The target is a bacterial DUF2442 domain-containing protein.

Target sequence: MLHLIKQINRVEPFKLNVLFNTGETKTVDLNQKLIDWSRSENSKFKDLLNPDYFMTVKLNTDLETVYWDNGIDFCPDSLYDWGK

Starting minibinder sequence: SVAEEVKEIIEELEELIEELEEAPEDKELRDEILEKIEEVIKLVENSDKVSPEDKKRLHALKAKVEELKNEGGGGISPEQLLNLARRIVRLLKQ

Folding the sequences together gives this model.
């Protein structure tokens, strides 16, 4: 089944609480993934490790997932699998 | 058939995703993933077998591909490309 993010309920550094199309609400802790992915050359994921910038997350209604203005987004199925 | 061609590209994408996860700095692998993504989008874009809702999602993913291709400097982030590729595989395998 394809998972889609319908709503962002709460944002904390570096956690997202989101509503999926299944009716499920999950909290996704992105801290370790952001650290791991920030090590790559020229990684835009480094911007997300700034707590104030992380808090600017938006919902992309066309892609049905979370995104930031710097172009970073996540696969909603990955967020579903990581969420608790 | 188109359906068989799509299946083959998705299987290739799954393999390439695993390879890029192991070698994220491999630029040839990134280029190959981009080529396969563009190929499969072109095959499916006008298919009767894809729902209108999934065509809308595919159109949004196509726009994201173009964004990633147009980012300059040090090349495409492998993590952004993997996120995109995984999304396309999930959409077309459902």
């Amino acid at each position: 089944m394809l998972h889609l993010i319908k709503q962002i309920n709460r944002v904390e550094p570096f956690k997202l609480n989101v509503l999926f199309n299944t009716g499920e609400t999950k909290t996704v802790d992105l801290n370790q993934k952001l650290i791991d992915w920030s090590r790559s050359e020229n990684s835009k994921f480094k911007d997300l490790l700034n707590p104030d910038y992380f808090m600017t997350v938006k919902l992309n209604t066309d892609l049905e997932t979370v995104y930031w203005d710097n172009g970073i987004d996540f696969c909603p199925d990955s967020l579903y699998d990581w969420g608790k | 058939s188109v359906a068989e061609e799509v299946k083959e590209i998705i299987e290739e994408l799954e393999e390439l995703i695993e390879e890029l996860e192991e070698a994220p700095e491999d630029k040839e692998l990134r280029d190959e993933i981009l080529e396969k993504i563009e190929e499969v989008i072109k095959l499916v874009e006008n298919s009767d077998k894809v729902s209108p809702e999934d065509k809308k999602r595919l159109h949004a993913l196509k726009a994201k591909v173009e964004e990633l291709k147009n980012e300059g400097g040090g090349g495409i982030s492998p993590e952004q490309l993997l996120n995109l590729a995984r999304r396309i595989v999930r959409l077309l395998k459902q």

All structures and binding changes described here are computed predictions, not experimental observations.

## Step 1: Q80E/R86H

Both replacements lie in binder helix 4, where Q80 rests against target I72 and R86 grazes target C75 and S78. The variant scores below the starting design, which remains the incumbent. The binder shifts: E80 hydrogen-bonds to target S78 and the backbone of C75, H86 has no stable partner, and binder E79 leaves target F45. The new hydrogen bonds may not repay the lost nonpolar packing.

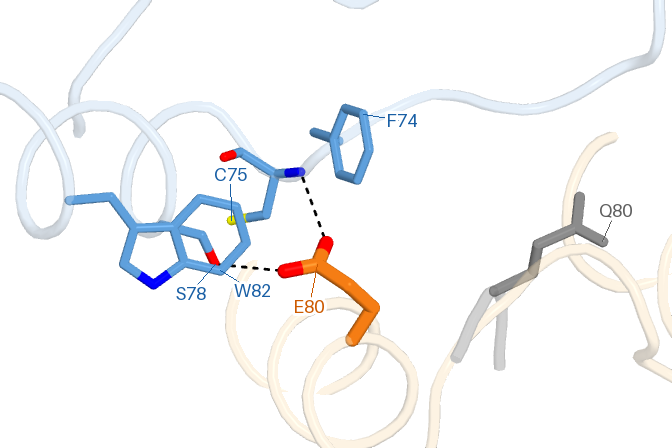
Q80E, with the old binder laid onto the new pose, shows the old side chain in gray, the new in orange, and target F74, C75, S78 and W82 in blue. These views use one predicted model apiece and draw its polar contacts as dashes; the discussion ignores those that don't recur across predictions.

## Step 2: D54N/E79P

Binder D54, in helix 3, makes no lasting contact with the target. E79, in helix 4, lies against target W37 and F45 and hydrogen-bonds to S40. The pair ranks about level with the incumbent and is not kept. N54 is also unengaged, while P79 retains both aromatic contacts without the hydrogen bond. This suggests that packing matters more than charge at position 79.

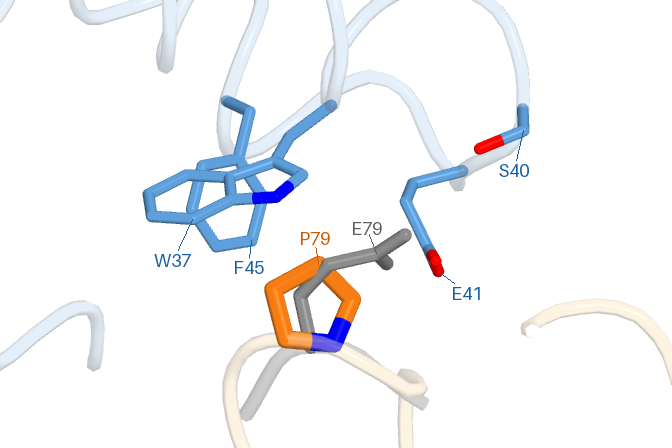
E79P beside target W37, S40, E41 and F45.

## Step 3: E25Q/R90Q

E25 sits in a binder loop with no regular target partner, whereas R90, in helix 4, forms salt bridges with target D77 and D81. These replacements are predicted to diminish binding. The variant cannot be placed reliably, so its contacts are unknown. Removing a positive charge from beside the aspartates is the likelier cause.

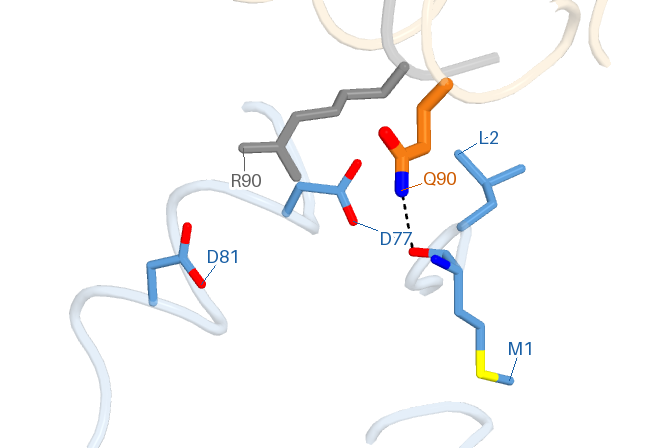
R90Q with target M1, L2, D77 and D81.

## Step 4: L61M/L91F

Binder L61, in helix 3, presses against target L63, and L91, in helix 4, just reaches target L2. The variant ranks lower. M61 only brushes target L63, F91 adds nothing at target L2, and binder R87 loses its packing against target C75. Both new side chains are hydrophobic, so the problem may be one of shape.

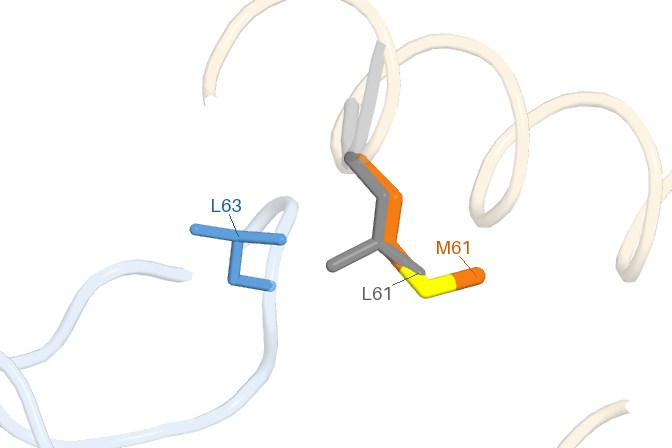
L61M next to target L63.

## Step 5: E71D/R90Y

Both old residues form salt bridges: E71, in binder helix 3, with target K44, and binder R90 with target D77 and D81. The result scores below the incumbent, and no dependable pose emerges. Aspartate keeps the charge of glutamate with less reach, and tyrosine has no positive charge to offer, so either replacement could disrupt an ion pair.

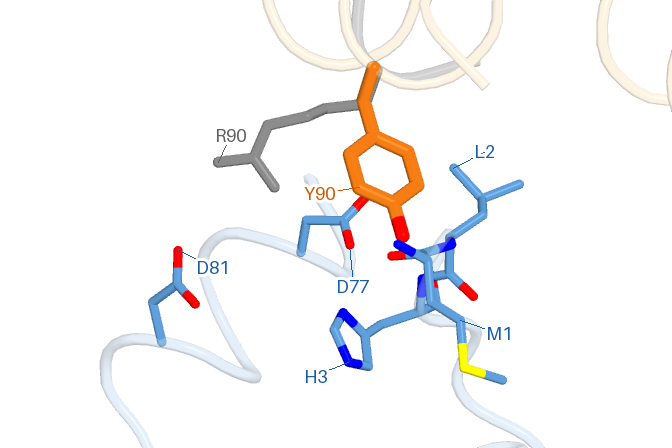
R90Y, laid onto the earlier design's pose, near target L2, H3, D77 and D81.

## Step 6: A60N/L61V

These neighbours in binder helix 3 both touch target L63, and A60 also meets target D62. The variant ranks lower, and its position on the target is uncertain. A polar amide at 60 and a shorter, β-branched side chain at 61 may cover the target leucine poorly. Both also favor helices less than the residues they replace.

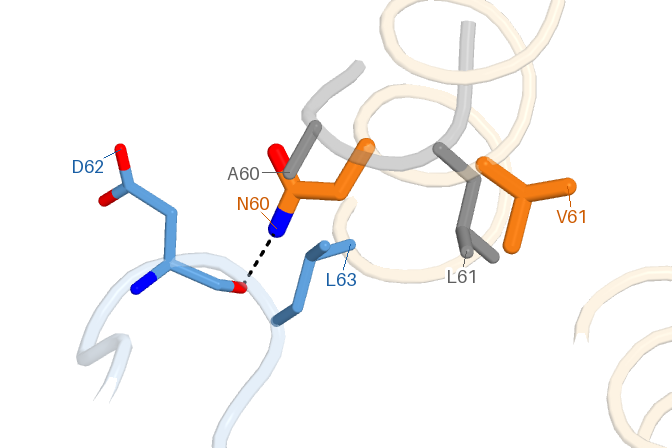
A60N/L61V with target D62 and L63.

## Step 7: R86L/Q94Y

Binder R86 skims target C75 and S78, and Q94, at the binder's C terminus, leans on target L2. Predicted binding is essentially unchanged, and the incumbent stays. Neither new side chain holds a contact, and the binder shifts. Its K64 gains packing with target D73, its S77 meets target W37, and its G75 forms a backbone hydrogen bond with target K44. Meanwhile, binder E79, Q80 and R87 lose interactions with target F45, I72 and L63, respectively. The gains and losses plausibly cancel.

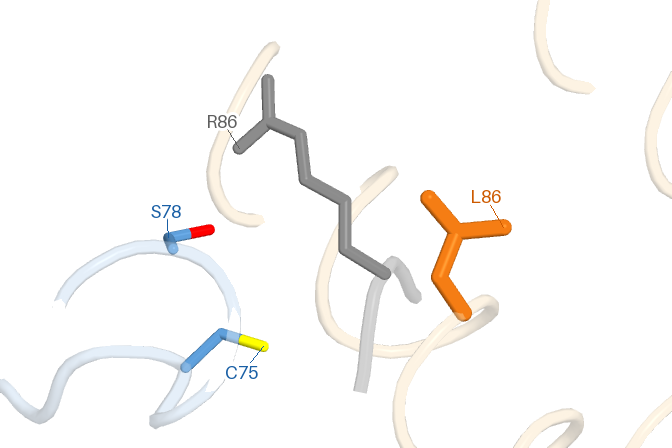
R86L near target C75 and S78.

## Step 8: A60I/R87M

Binder A60 sits against target D62 and L63. R87, in helix 4, hydrogen-bonds to the backbone of target L63 and lies along C75 and P76. The variant scores far above the incumbent and takes its place.

I60 meets the same partners with a larger nonpolar surface, and M87 settles against target D73 and C75. Elsewhere, binder K56 gains a salt bridge to target D62, binder R57 packs against target L63, and binder N83 adds a hydrogen bond to target D73. Isoleucine may fill spare room, and methionine probably costs less to bury than a charged arginine. Their separate contributions are unknown.

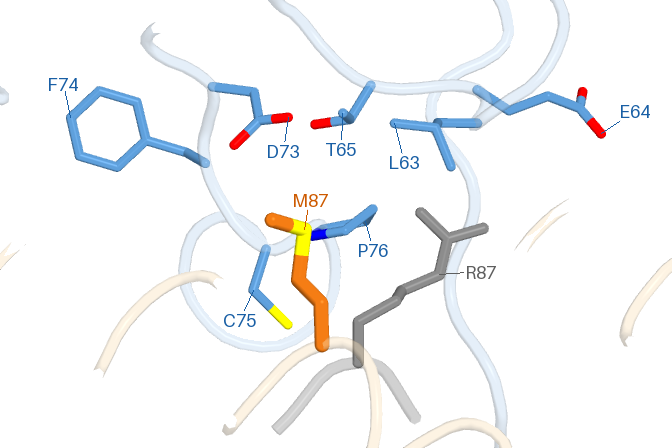
R87M among target L63, D73, C75 and P76.

## Step 9: S77P/R90K

In the new incumbent, loop residue S77 touches target N42. Binder R90 lies across target L2, C75, P76 and D77, with a salt bridge to D77 and a hydrogen bond to the backbone of H3. The replacements are predicted to diminish binding sharply. P79 is not involved here, and the new P77 scarcely reaches target N42, while K90 keeps only packing with target D77. Charge alone may not substitute for arginine's broad, hydrogen-bonding guanidinium group, although proline could also distort the loop.

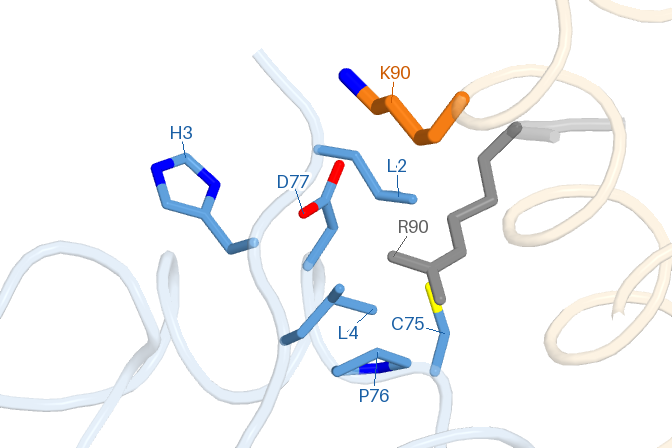
R90K with target L2, H3, C75, P76 and D77.

## Step 10: S77K/R90E

The same binder positions change: S77, next to target N42, and R90, paired with target D77. This variant ranks far lower. The binder adopts a different pose, in which neither K77 nor E90 engages the target consistently. Repulsion between the new glutamate and the target's aspartates is a reasonable explanation.

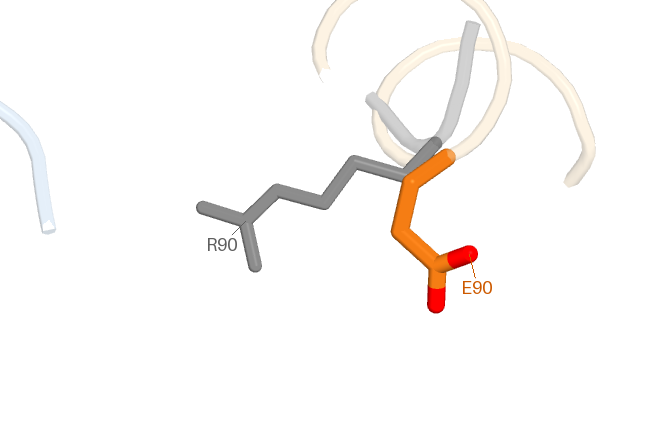
R90E, with the old binder laid onto the new pose and no target residue close enough to draw.

## Step 11: I60V/R90Q

Binder I60 covers target D62 and L63, while R90 links the target's N terminus to the region around its D77. The pair scores far below the incumbent. V60 retains only target L63, and Q90 touches target C75 and D77 without the salt bridge or backbone hydrogen bond. Binder R57 also leaves target L63, and binder Q94 leaves target L2. Shortening both side chains appears to loosen both helices' hold.

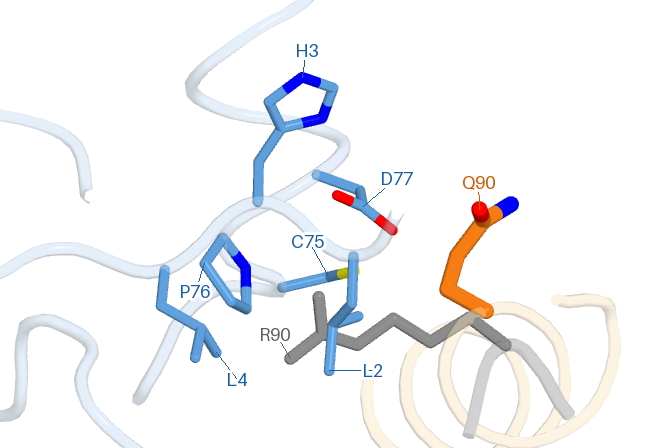
R90Q beside target L2, H3, C75, P76 and D77.

## Step 12: L84F/R86I

In binder helix 4, L84 makes glancing contact with target D73, as R86 does with target W37. The variant ranks far lower and has no trustworthy pose. Such slight original contacts do not explain the drop. Crowding by phenylalanine or a β-branched isoleucine in the helix could contribute.

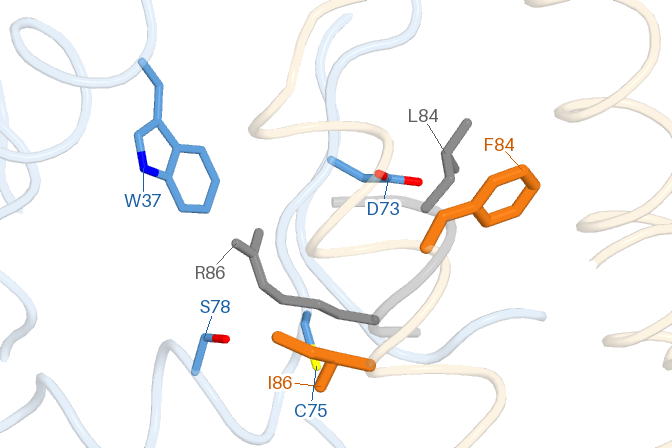
L84F/R86I, laid onto the earlier design's pose, with target W37, D73, C75 and S78.

## Step 13: D54N/R86Y

Binder D54 lightly touches target L2, and binder R86 is similarly marginal at target W37. The replacements are predicted to boost binding, and the variant becomes the incumbent.

N54 still only grazes target L2, and Y86 just reaches target C75. Elsewhere, binder M87 gains packing with target L63, and binder K93 forms a salt bridge with target D77. Binder K56 and E71 lose their salt bridges to target D62 and K44, and binder K64 loses its hydrogen bond to the backbone of target G71. The benefit may be indirect, but these mixed changes do not identify its source.

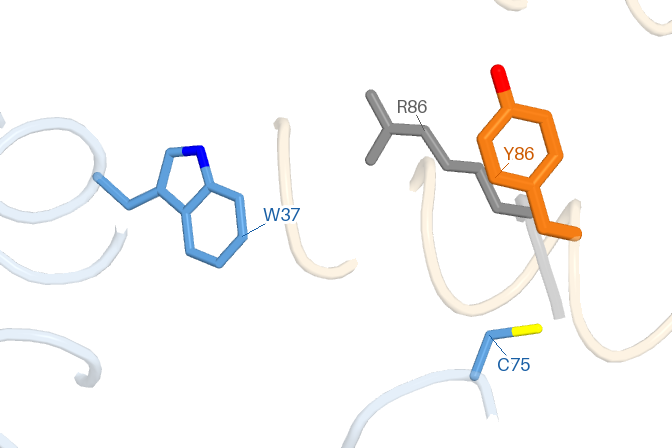
R86Y near target W37 and C75.

## Step 14: E32Q/R90E

E32, in binder helix 2, has no persistent target contact. Binder R90 still holds target L2, P76, D77 and the backbone of H3. The variant scores far below the new incumbent, and its placement is unresolved. As in step 10, putting a negative charge beside target D77 is the probable cause.

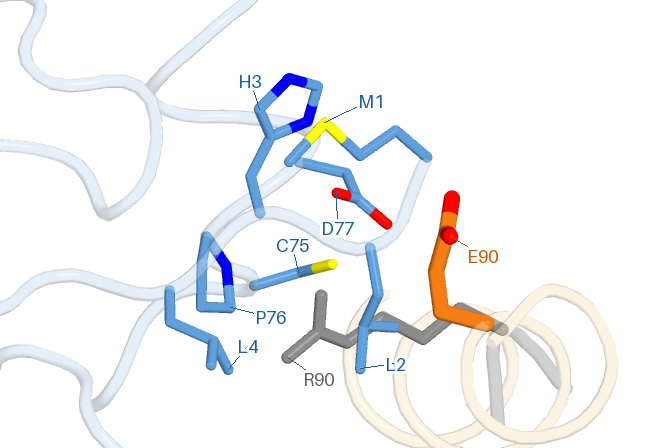
R90E, laid onto the earlier design's pose, with target L2, H3, P76 and D77.

## Step 15: Q80E/R90E

Binder Q80 now nestles against target F45 and I72, while binder R90 pairs with target D77. Together the replacements are predicted to diminish binding greatly, and they leave no reliable pose. Beyond the charge reversal at 90, a carboxylate at 80 would face nonpolar residues that cannot compensate for its lost hydration.

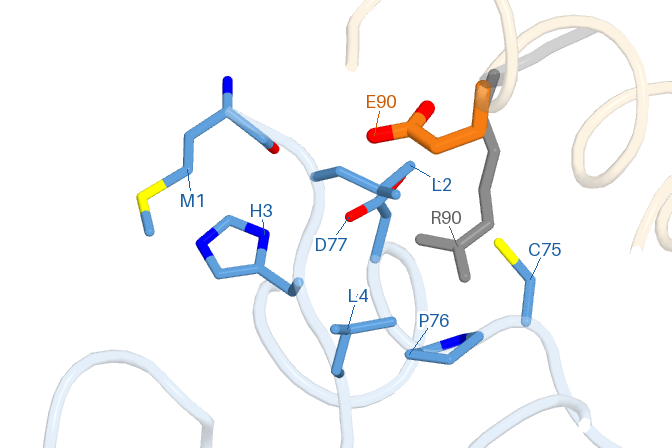
R90E, overlaid on the earlier design's pose, near target L2, H3, C75 and D77.

## Step 16: E79P/Y86H

Binder E79 rests on target W37 and F45, and Y86 brushes target C75. The variant scores about the same as the incumbent and is not carried forward. P79 preserves the aromatic contacts, as in step 2, and H86 packs against target C75. Neither glutamate at 79 nor tyrosine at 86 seems indispensable.

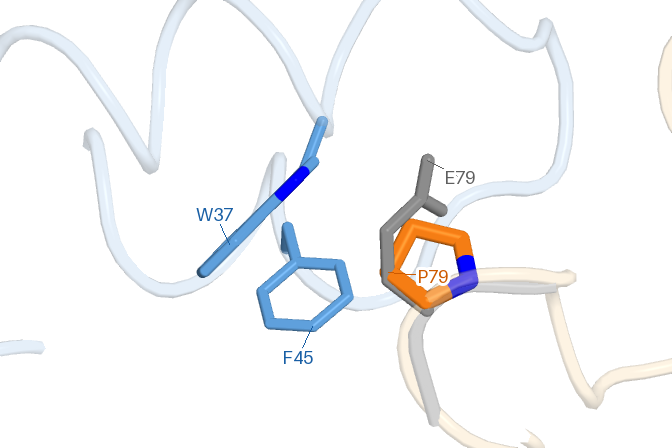
E79P against target W37 and F45.

## Step 17: R57K/Q80K

R57, in binder helix 3, lies against target L4 and L63 and forms a salt bridge with E64. Binder Q80 contacts target F45 and I72. The pair ranks far lower, with too uncertain a pose to assign contacts. Lysine at 57 may fail to reproduce arginine's reach and packing, while at 80 it brings charge to a nonpolar patch.

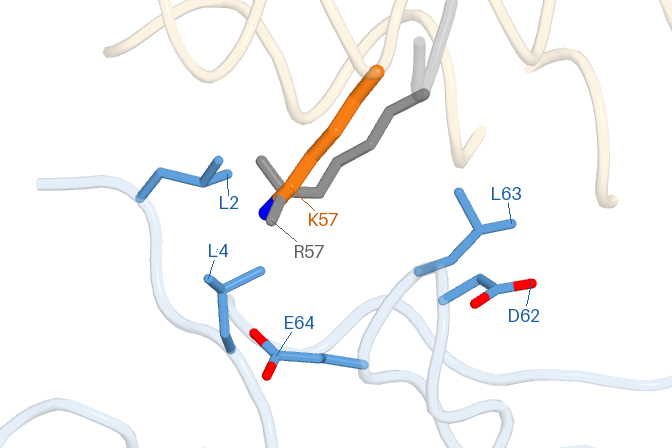
R57K with target L4, L63 and E64.

## Step 18: R57K/M87E

Binder R57, the partner of target E64, now changes along with M87, which sits against target L63 and C75. The variant scores far below the incumbent and cannot be positioned with confidence. Burying glutamate in methionine's place is probably costly. However, R57K appears here and in step 17, so it could account for much of either loss.

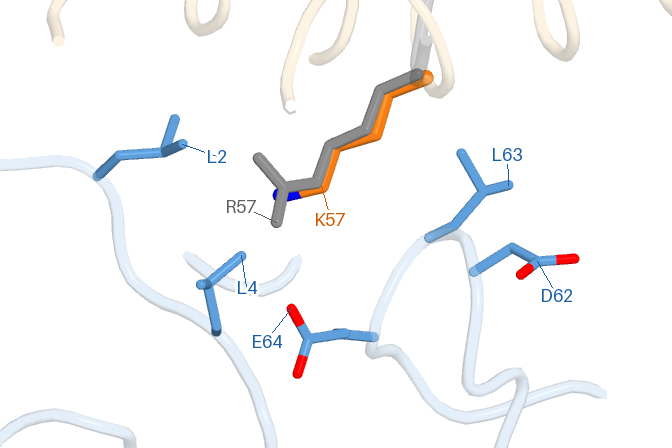
R57K, laid onto the earlier design's pose, beside target L4, L63 and E64.

## The resulting design

The best design is the incumbent from step 13. It carries D54N/A60I/R86Y/R87M, ranks far higher than the start, and has a confidently predicted interface.

Final sequence: SVAEEVKEIIEELEELIEELEEAPEDKELRDEILEKIEEVIKLVENSDKVSPENKKRLHILKAKVEELKNEGGGGISPEQLLNLAYMIVRLLKQ

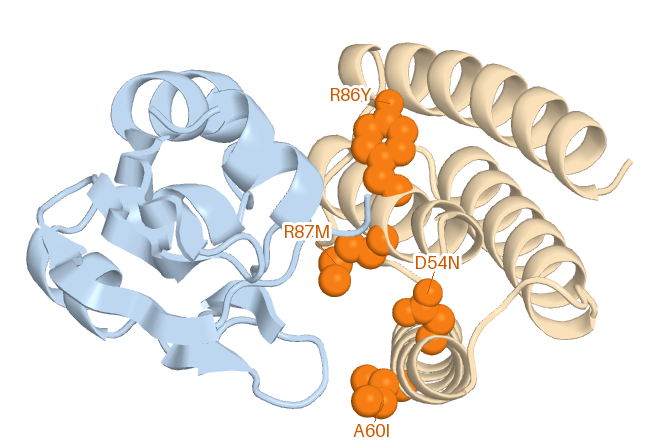
The final complex, with the target pale blue, the binder pale orange, and side chains that differ from the start as orange spheres.

## What this target wants from a binder

The predictions favor nonpolar packing around target L63 and C75, flanked by positive side chains facing the target's acids. On binder helix 3, this means isoleucine at 60 and leucine at 61 against target L63, with R57 paired to target E64 and K64 to target D73.

On helix 4, they favor methionine at 87 against target L63 and C75, and neutral glutamine at 80 against target F45 and I72. Arginine at 90 has the most consistent support: it combines packing, a backbone hydrogen bond and a salt bridge to target D77, and every variant replacing it ranks lower. Binder N83 hydrogen-bonds to target D73 and C75, and binder K93 also pairs with target D77, though neither is varied. Position 79 covers target W37 and F45 as either glutamate or proline.

The changes to avoid, by these predictions, are loss of arginine at 57 or 90 (even to lysine), charge at 80 or 87, smaller or polar side chains at 60 and 61, and the pairs L61M/L91F and L84F/R86I. Because the replacements all come in pairs, each single-position preference remains an inference.